# Tuning a nanobody against DNA polymerase III subunit theta

The starting design is a 123-residue nanobody that sits against a mostly helical surface of bacterial DNA polymerase III subunit theta.

Target sequence: MSESMKKPRMTQEEEDEIETLTKGLVMRDKMKLPKIDREVEQQRPARLRPWFRERLKFHRDAVRNS

Starting binder sequence: EVQLVESGGGLVQPGRSLTLSCAASGFPISGSFPGWYRQAPGKQRELVAAIHGDKTAYADSVKGRFTISRDNAKNSIYLQMNSLRPEDTALYYCAIEKLRRGGGGQRVLKLYWGQGTQVTVSS

A model of the two together, with the target as the first chain:
């Protein structure tokens, strides 16, 4: 499925920040650190929280399938 | 006031090594979560290495070649880059995550960035 079909309106800066934060959470998983998913999600504008969750799942699934 | 200052970038030939340094001021780095990120032109920013306590993690693209370390006494974080390749060419950033207690008692993630140091690997 194309990611663009569910993508909300956002600036390049907002998109890049979400990619950075979600990849950082995956790195925390690799290190077995306590999860801070909720804290990070809640700091996103409400309109971007569903996209944040989708990108986090995407990056986590990619690691699990490798 | 938190400041992060990267240094150690430059122009090097493929196969050579560089050590990047990140000096932190305004807070102790002990108990924080430092990382090294990179961004090449036209590419998304990539987290390449992170350290928390005694634990380290690396992106697959640099595993076995790069080593992150910290020196709490010097309040500094390092990235040793060995066997450099042209595809390692990027602007490298030091970043630190710190989880702080915000208003209302909720934990808030603060992310601090340096200005970056350029690494160019070319013949």
């Amino acid at each position: 499925m194309s990611e663009s079909m569910k993508k909300p309106r956002m600036t390049q800066e907002e998109e890049d920040e979400i990619e950075t934060l979600t990849k950082g959470l995956v790195m925390r998983d690799k290190m077995k650190l306590p999860k801070i998913d909720r804290e990070v999600e809640q700091q996103r504008p409400a309109r971007l929280r569903p996209w944040f969750r989708e990108r986090l799942k995407f990056h986590r699934d990619a690691v699990r399938n490798s | 006031e938190v400041q992060l200052v990267e240094s150690g970038g430059g122009l090097v030939q493929p196969g050579r090594s560089l050590t990047l340094s990140c000096a932190a001021s305004g807070f102790p780095i002990s108990g924080s979560f430092p990382g090294w990120y990179r961004q090449a032109p036209g590419k998304q920013r990539e987290l390449v290495a992170a350290i928390h306590g005694d634990k380290t993690a690396y992106a697959d693209s640099v595993k076995g070649r790069f080593t992150i370390s910290r020196d709490n006494a010097k309040n500094s974080i390092y990235l040793q880059m060995n066997s450099l390749r042209p595809e390692d060419t990027a602007l490298y950033y030091c970043a630190i995550e710190k989880l702080r207690r915000g208003g209302g008692g909720q934990r808030v993630l603060k992310l601090y960035w340096g200005q970056g140091t350029q690494v160019t690997v070319s013949s």

Numbering runs sequentially along each chain and follows no antibody scheme. The binder's Phe33, in CDR1, rests against target Arg28, Met31 and Leu33, while CDR2 meets target Met27, Met31 and Leu33. CDR3 reaches target Glu39, Val40 and Gln43, and framework residues cover target Thr20 and Met27. All structures and outcomes here are computed rather than measured.

## Trial 1

Q: What happens when binder Arg107, in CDR3, is mutated to Gln?

A: Predicted affinity falls, so Arg107 stays. Arginine lies against target Glu39 and forms a salt bridge with it. Neutral glutamine cannot pair charges this way, which may explain the loss, although the mutant yields no reliable pose to inspect.

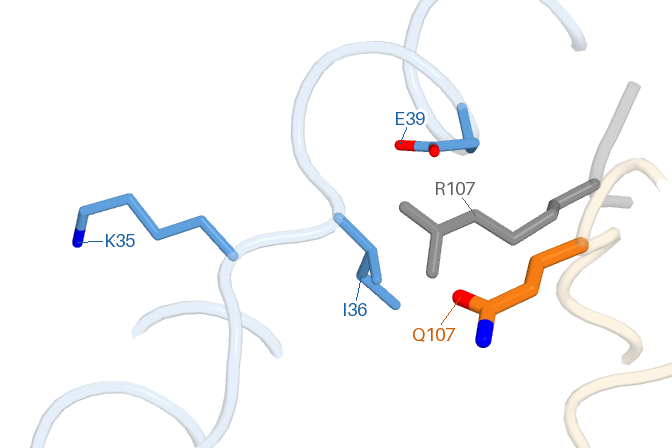
Binder Arg107 to Gln, with the old side chain gray, the new one orange, and target Lys35, Ile36 and Glu39 blue. Only one of the repeated predictions is pictured each time, with dashes for its possible hydrogen bonds; the discussion ignores those that don't recur across predictions.

## Trial 2

Q: How does the binder fare with Thr56 to Val in CDR2?

A: Predicted affinity is essentially unchanged, and Thr56 is retained. Both side chains only graze target Met31, so exchanging a hydroxyl for a methyl probably matters little to the interface.

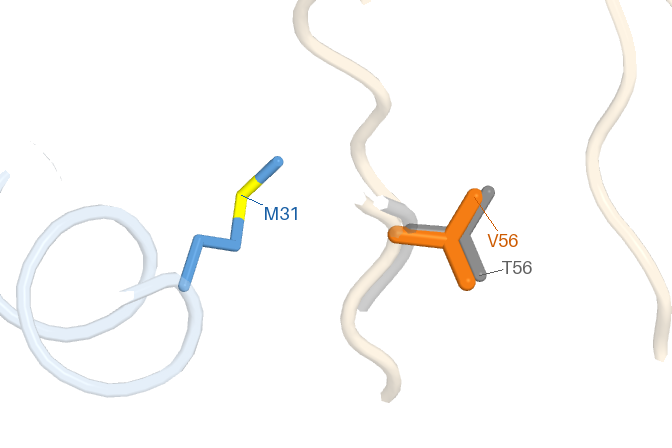
Binder Thr56 to Val, beside target Met31.

## Trial 3

Q: What follows from two binder mutations, Tyr58 to Asp in CDR2 and Gln106 to Arg in CDR3?

A: The pair is predicted to strengthen binding, and both are carried forward. Tyr58 only brushes target Met27 and Lys30, whereas Asp58 makes a backbone hydrogen bond to that lysine and brings a complementary charge. Binder Asp60 also gains a hydrogen bond to target Ser66. Position 106 stays at the fringe of target Gln42. The contacts point toward Asp58, but neither mutation is tested alone.

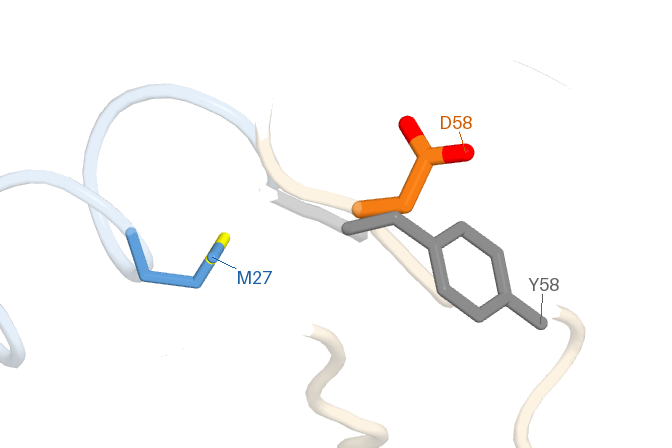
Binder Tyr58 to Asp, with target Met27.

## Trial 4

Q: What is the effect of binder Ala57 to Gly in CDR2?

A: Predicted affinity rises sharply, making this the best design so far. Alanine presses on target Met27 and Met31, while glycine hardly reaches them. However, binder Lys55 gains a hydrogen bond to the backbone of target Lys32, and binder Asp58 gains a salt bridge with target Lys30. Removing the methyl may give the loop the room or flexibility to settle into these interactions.

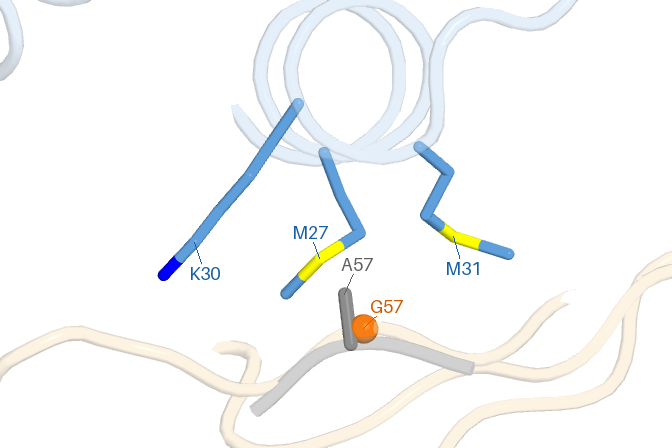
Binder Ala57 to Gly, near target Met27, Lys30 and Met31.

## Trial 5

Q: How does binder Lys55 to Gln, in CDR2, compare with the best design so far?

A: Predicted affinity holds about level, and Lys55 stays. A hydrogen bond to the backbone of target Lys32 gives way to one with the backbone of target Met31. Either hydrogen-bond donor seems to serve, charged or not.

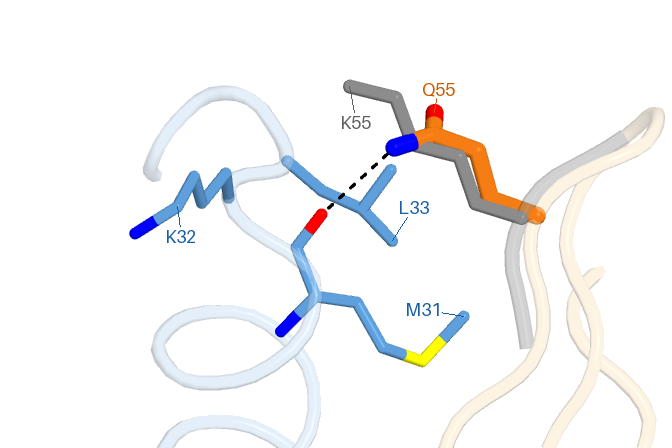
Binder Lys55 to Gln, with target Met31, Lys32 and Leu33.

## Trial 6

Q: What does binder Leu99 to Phe, in CDR3, do?

A: It is predicted to improve binding and is kept. Leucine only skims target Ile36, but the larger ring lies against both Ile36 and Glu39. Binder Phe33 also extends onto target Gly24 and Met27, though binder Val108 loses its packing on target Gln43. The ring plausibly fills spare space and helps seat the nanobody.

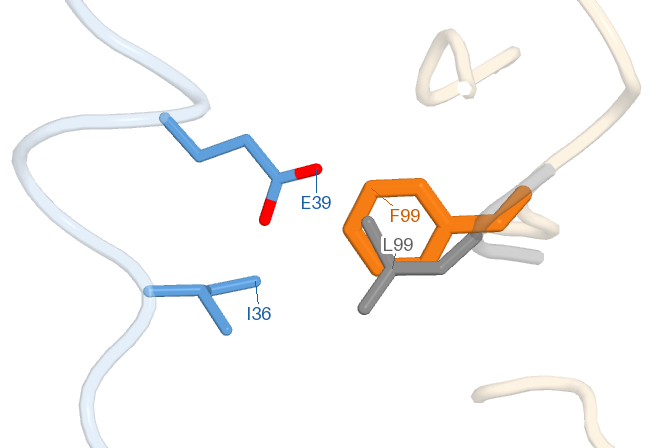
Binder Leu99 to Phe, beside target Ile36 and Glu39.

## Trial 7

Q: What if the binder takes Phe33 to Leu in CDR1 and Gly57 to Gln in CDR2?

A: Predicted affinity falls steeply, and neither is kept. Phe33 spans target Gly24, Met27, Arg28, Met31 and Leu33, while Gly57 lightly touches the methionines. Leucine may cover too little and glutamine may crowd CDR2, but the mutant cannot be placed with confidence, so the cause remains open.

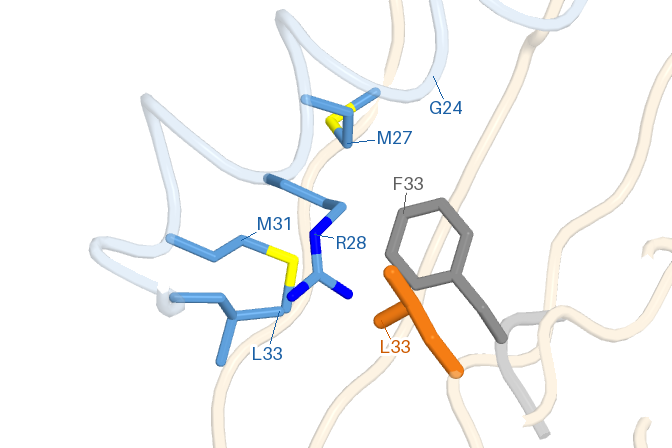
Binder Phe33 to Leu, with target Gly24, Met27, Arg28, Met31 and Leu33.

## Trial 8

Q: How does the binder respond to Leu109 to Phe in CDR3?

A: The mutation is predicted to weaken binding greatly, so Leu109 stays. The ring preserves the backbone hydrogen bond to target Gln43 and adds packing on target Leu21, Ile36 and Val40. Yet binder Phe33 loses target Gly24 and Met27, and binder Glu97 loses its salt bridge with target Arg28. The added bulk appears to gain local contact at the expense of more valuable interactions.

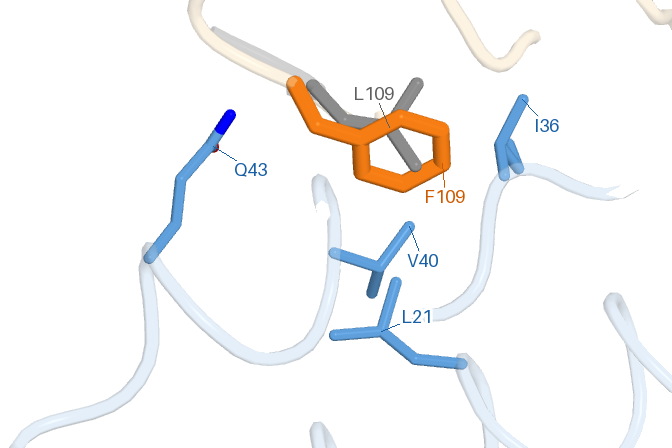
Binder Leu109 to Phe, among target Leu21, Ile36, Val40 and Gln43.

## Trial 9

Q: What comes of pairing binder Phe33 to Thr with Gly57 to Trp?

A: Together they are predicted to impair binding severely and are dropped. No dependable pose emerges. Threonine is probably too small to replace the ring around target Met27 and Met31, and tryptophan may not fit where glycine sits beside them. Either or both could be responsible.

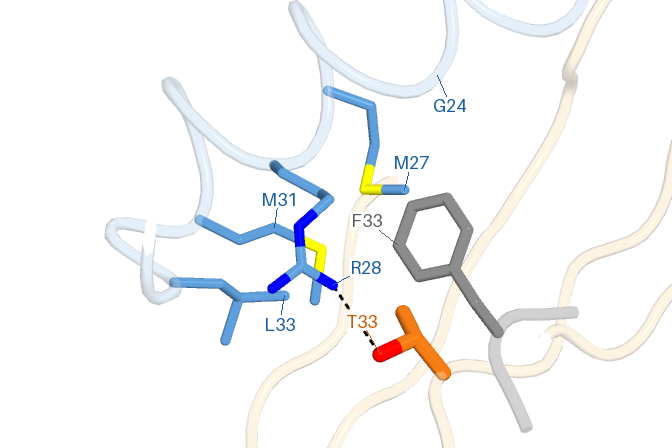
Binder Phe33 to Thr, with target Gly24, Met27, Arg28, Met31 and Leu33.

## Trial 10

Q: What happens with binder Phe33 to Glu alone?

A: Predicted affinity falls a long way, and Phe33 stays. Glutamate finds no stable contact, even with the positive target Arg28. The nanobody shifts: binder Leu47 gains target Gly24 and Met31, and binder His52 hydrogen-bonds to target Arg28, but binder Arg45 and Lys55 lose their hydrogen bonds. This single mutation shows that position 33 matters, probably because a charge suits the largely nonpolar patch poorly.

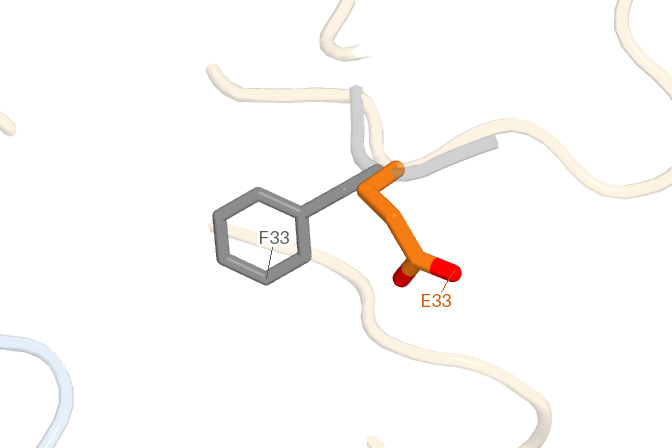
Binder Phe33 to Glu, with the old binder laid onto the new pose and no target residue close enough to draw.

## Trial 11

Q: How do binder Thr56 to Ser and Phe99 to Leu fare together?

A: They are predicted to weaken binding and are not kept. Position 56 still only grazes target Met31. Leu99 contacts target Ile36 but not Glu39, binder Phe33 loses target Gly24 and Met27, and binder Arg107 loses a backbone hydrogen bond to target Gln43. Since this reverses trial 6, the missing ring is the likelier cause.

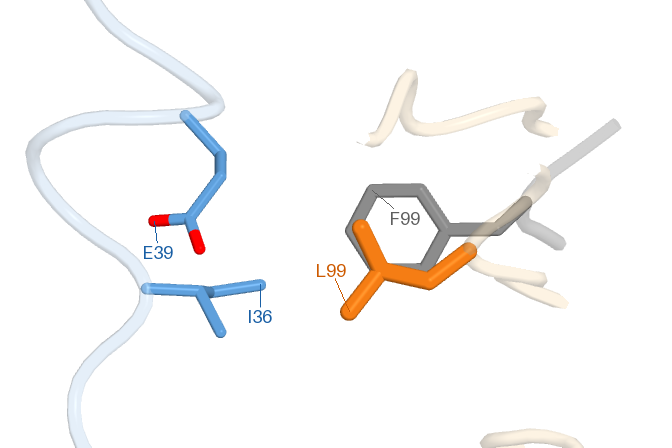
Binder Phe99 to Leu, beside target Ile36 and Glu39.

## Trial 12

Q: What results from binder Phe33 to Gln plus Arg107 to Tyr?

A: Predicted affinity drops heavily, leaving the best design so far unchanged. Gln33 merely brushes target Arg28, and Tyr107 only skims target Gln43, with the salt bridge to target Glu39 gone. The pose shifts, and binder Asp58 loses its bonds to target Lys30. New framework contacts from binder Gln44 and Leu47 apparently cannot compensate for disturbing both sites.

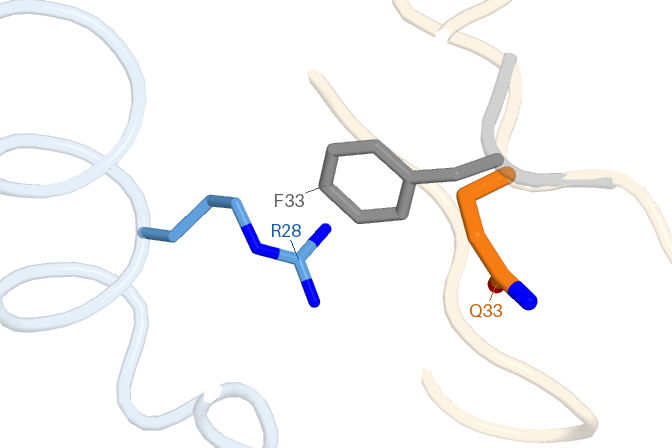
Binder Phe33 to Gln near target Arg28, with the old binder laid onto the new pose.

## Trial 13

Q: What is the effect of binder Gly57 to Ala with Phe99 to Tyr?

A: The combination is predicted to impair binding greatly and is set aside. Ala57 again presses on target Met27 and Met31, while Tyr99 hydrogen-bonds to target Glu39 but leaves target Ile36. Despite gains elsewhere, binder Phe33 loses target Gly24, Met27 and Leu33. Trial 4 suggests that alanine contributes to the decline, but tyrosine's share is unknown.

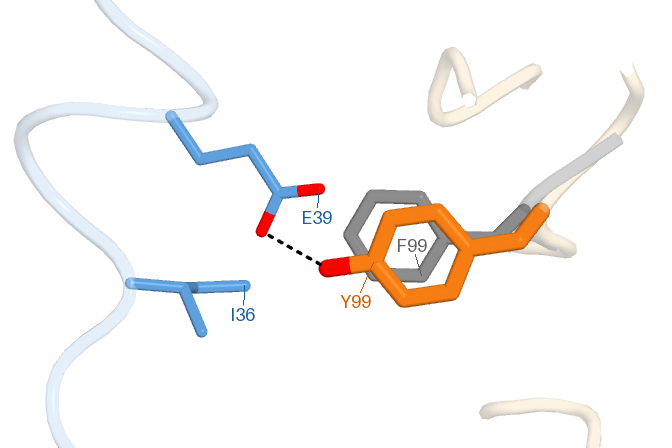
Binder Phe99 to Tyr, with target Ile36 and Glu39.

## Trial 14

Q: What do Glu97 to Phe and Val108 to Thr do in the binder's CDR3?

A: Predicted affinity falls, and neither is adopted. Phe97 lies against target Thr20 and Leu21 but gives up the salt bridge with target Arg28. Position 108 remains marginal to target Gln43. Binder Leu109 gains target Val40, while binder Phe33 loses target Met27. The new packing may be worth less than the lost charge pair.

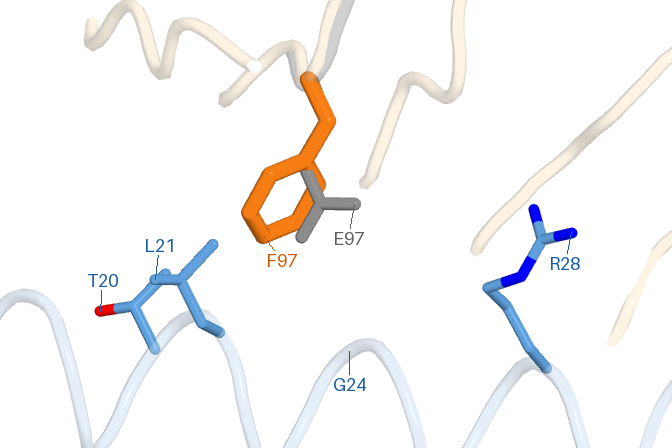
Binder Glu97 to Phe, with target Thr20, Leu21, Gly24 and Arg28.

## Trial 15

Q: How does the binder fare with Phe99 to Met and Leu109 to Val?

A: The pair is predicted to weaken binding substantially and is discarded. Met99 keeps target Ile36 but loses Glu39. Val109 retains the backbone hydrogen bond to target Gln43 and adds packing on target Val40. Elsewhere, binder Phe33 loses target Gly24 and Met27, and binder Lys55 comes off target Leu33. Methionine may not seat CDR3 as the ring does, though valine could also contribute.

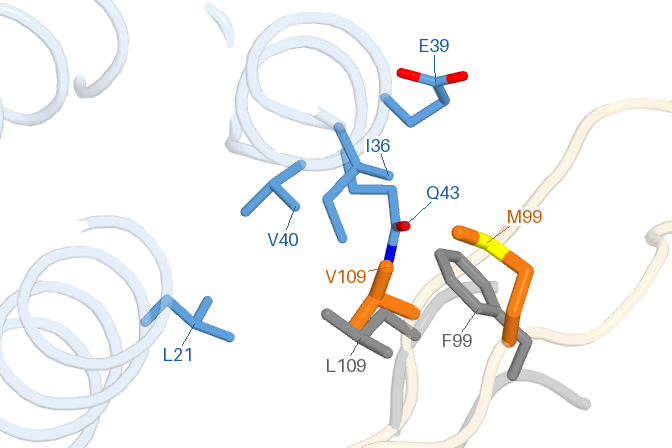
Binder Leu109 to Val and Phe99 to Met, with target Leu21, Ile36, Glu39, Val40 and Gln43.

## Trial 16

Q: What follows from His52 to Trp and Lys55 to Met in the binder's CDR2?

A: Predicted affinity falls sharply, so both are rejected. His52 and Lys55 rest against target Leu33, and Lys55 hydrogen-bonds to the backbone of target Lys32. Methionine's side chain cannot donate that bond and tryptophan may be too bulky, but no trustworthy pose is available to check either idea.

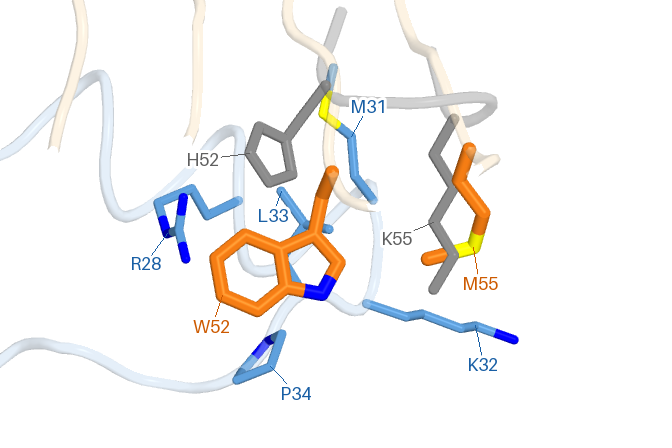
Binder His52 to Trp and Lys55 to Met, with target Arg28, Met31, Lys32, Leu33 and Pro34.

## What this target wants from a binder

The best design overall comes from trial 6 and carries Ala57 to Gly, Tyr58 to Asp, Leu99 to Phe and Gln106 to Arg. Its interface is confidently modelled, and its predicted binding is far stronger than that of the starting design.

Final binder sequence: EVQLVESGGGLVQPGRSLTLSCAASGFPISGSFPGWYRQAPGKQRELVAAIHGDKTGDADSVKGRFTISRDNAKNSIYLQMNSLRPEDTALYYCAIEKFRRGGGGRRVLKLYWGQGTQVTVSS

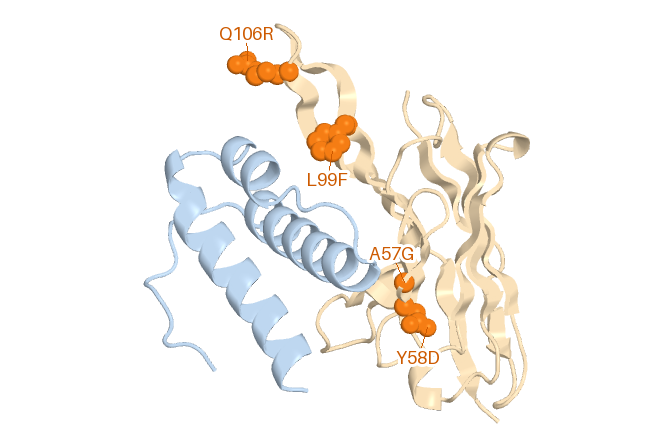
The whole final complex, with the target pale blue, the binder pale orange, and side chains that differ from the start as orange spheres.

The predictions favor nonpolar rings at two binder positions: Phe33 on the patch around target Met27 and Met31, and Phe99 against target Ile36 and Glu39. Around them they favor complementary charges, with binder Asp58 and Asp60 at target Lys30, binder Glu97 at target Arg28, and binder Arg107 at target Glu39. Binder Tyr37, Leu111 and Trp113 cover target Thr20, though no trial varies them.

In the binder's CDR2, glycine does best at position 57, while position 55 accepts lysine or glutamine and position 56 accepts threonine or valine. The predictions disfavor giving up either ring, removing the charge of Arg107, or enlarging Leu109 to phenylalanine. Extra local packing is best avoided when it comes with broken salt bridges or draws binder Phe33 off part of its patch.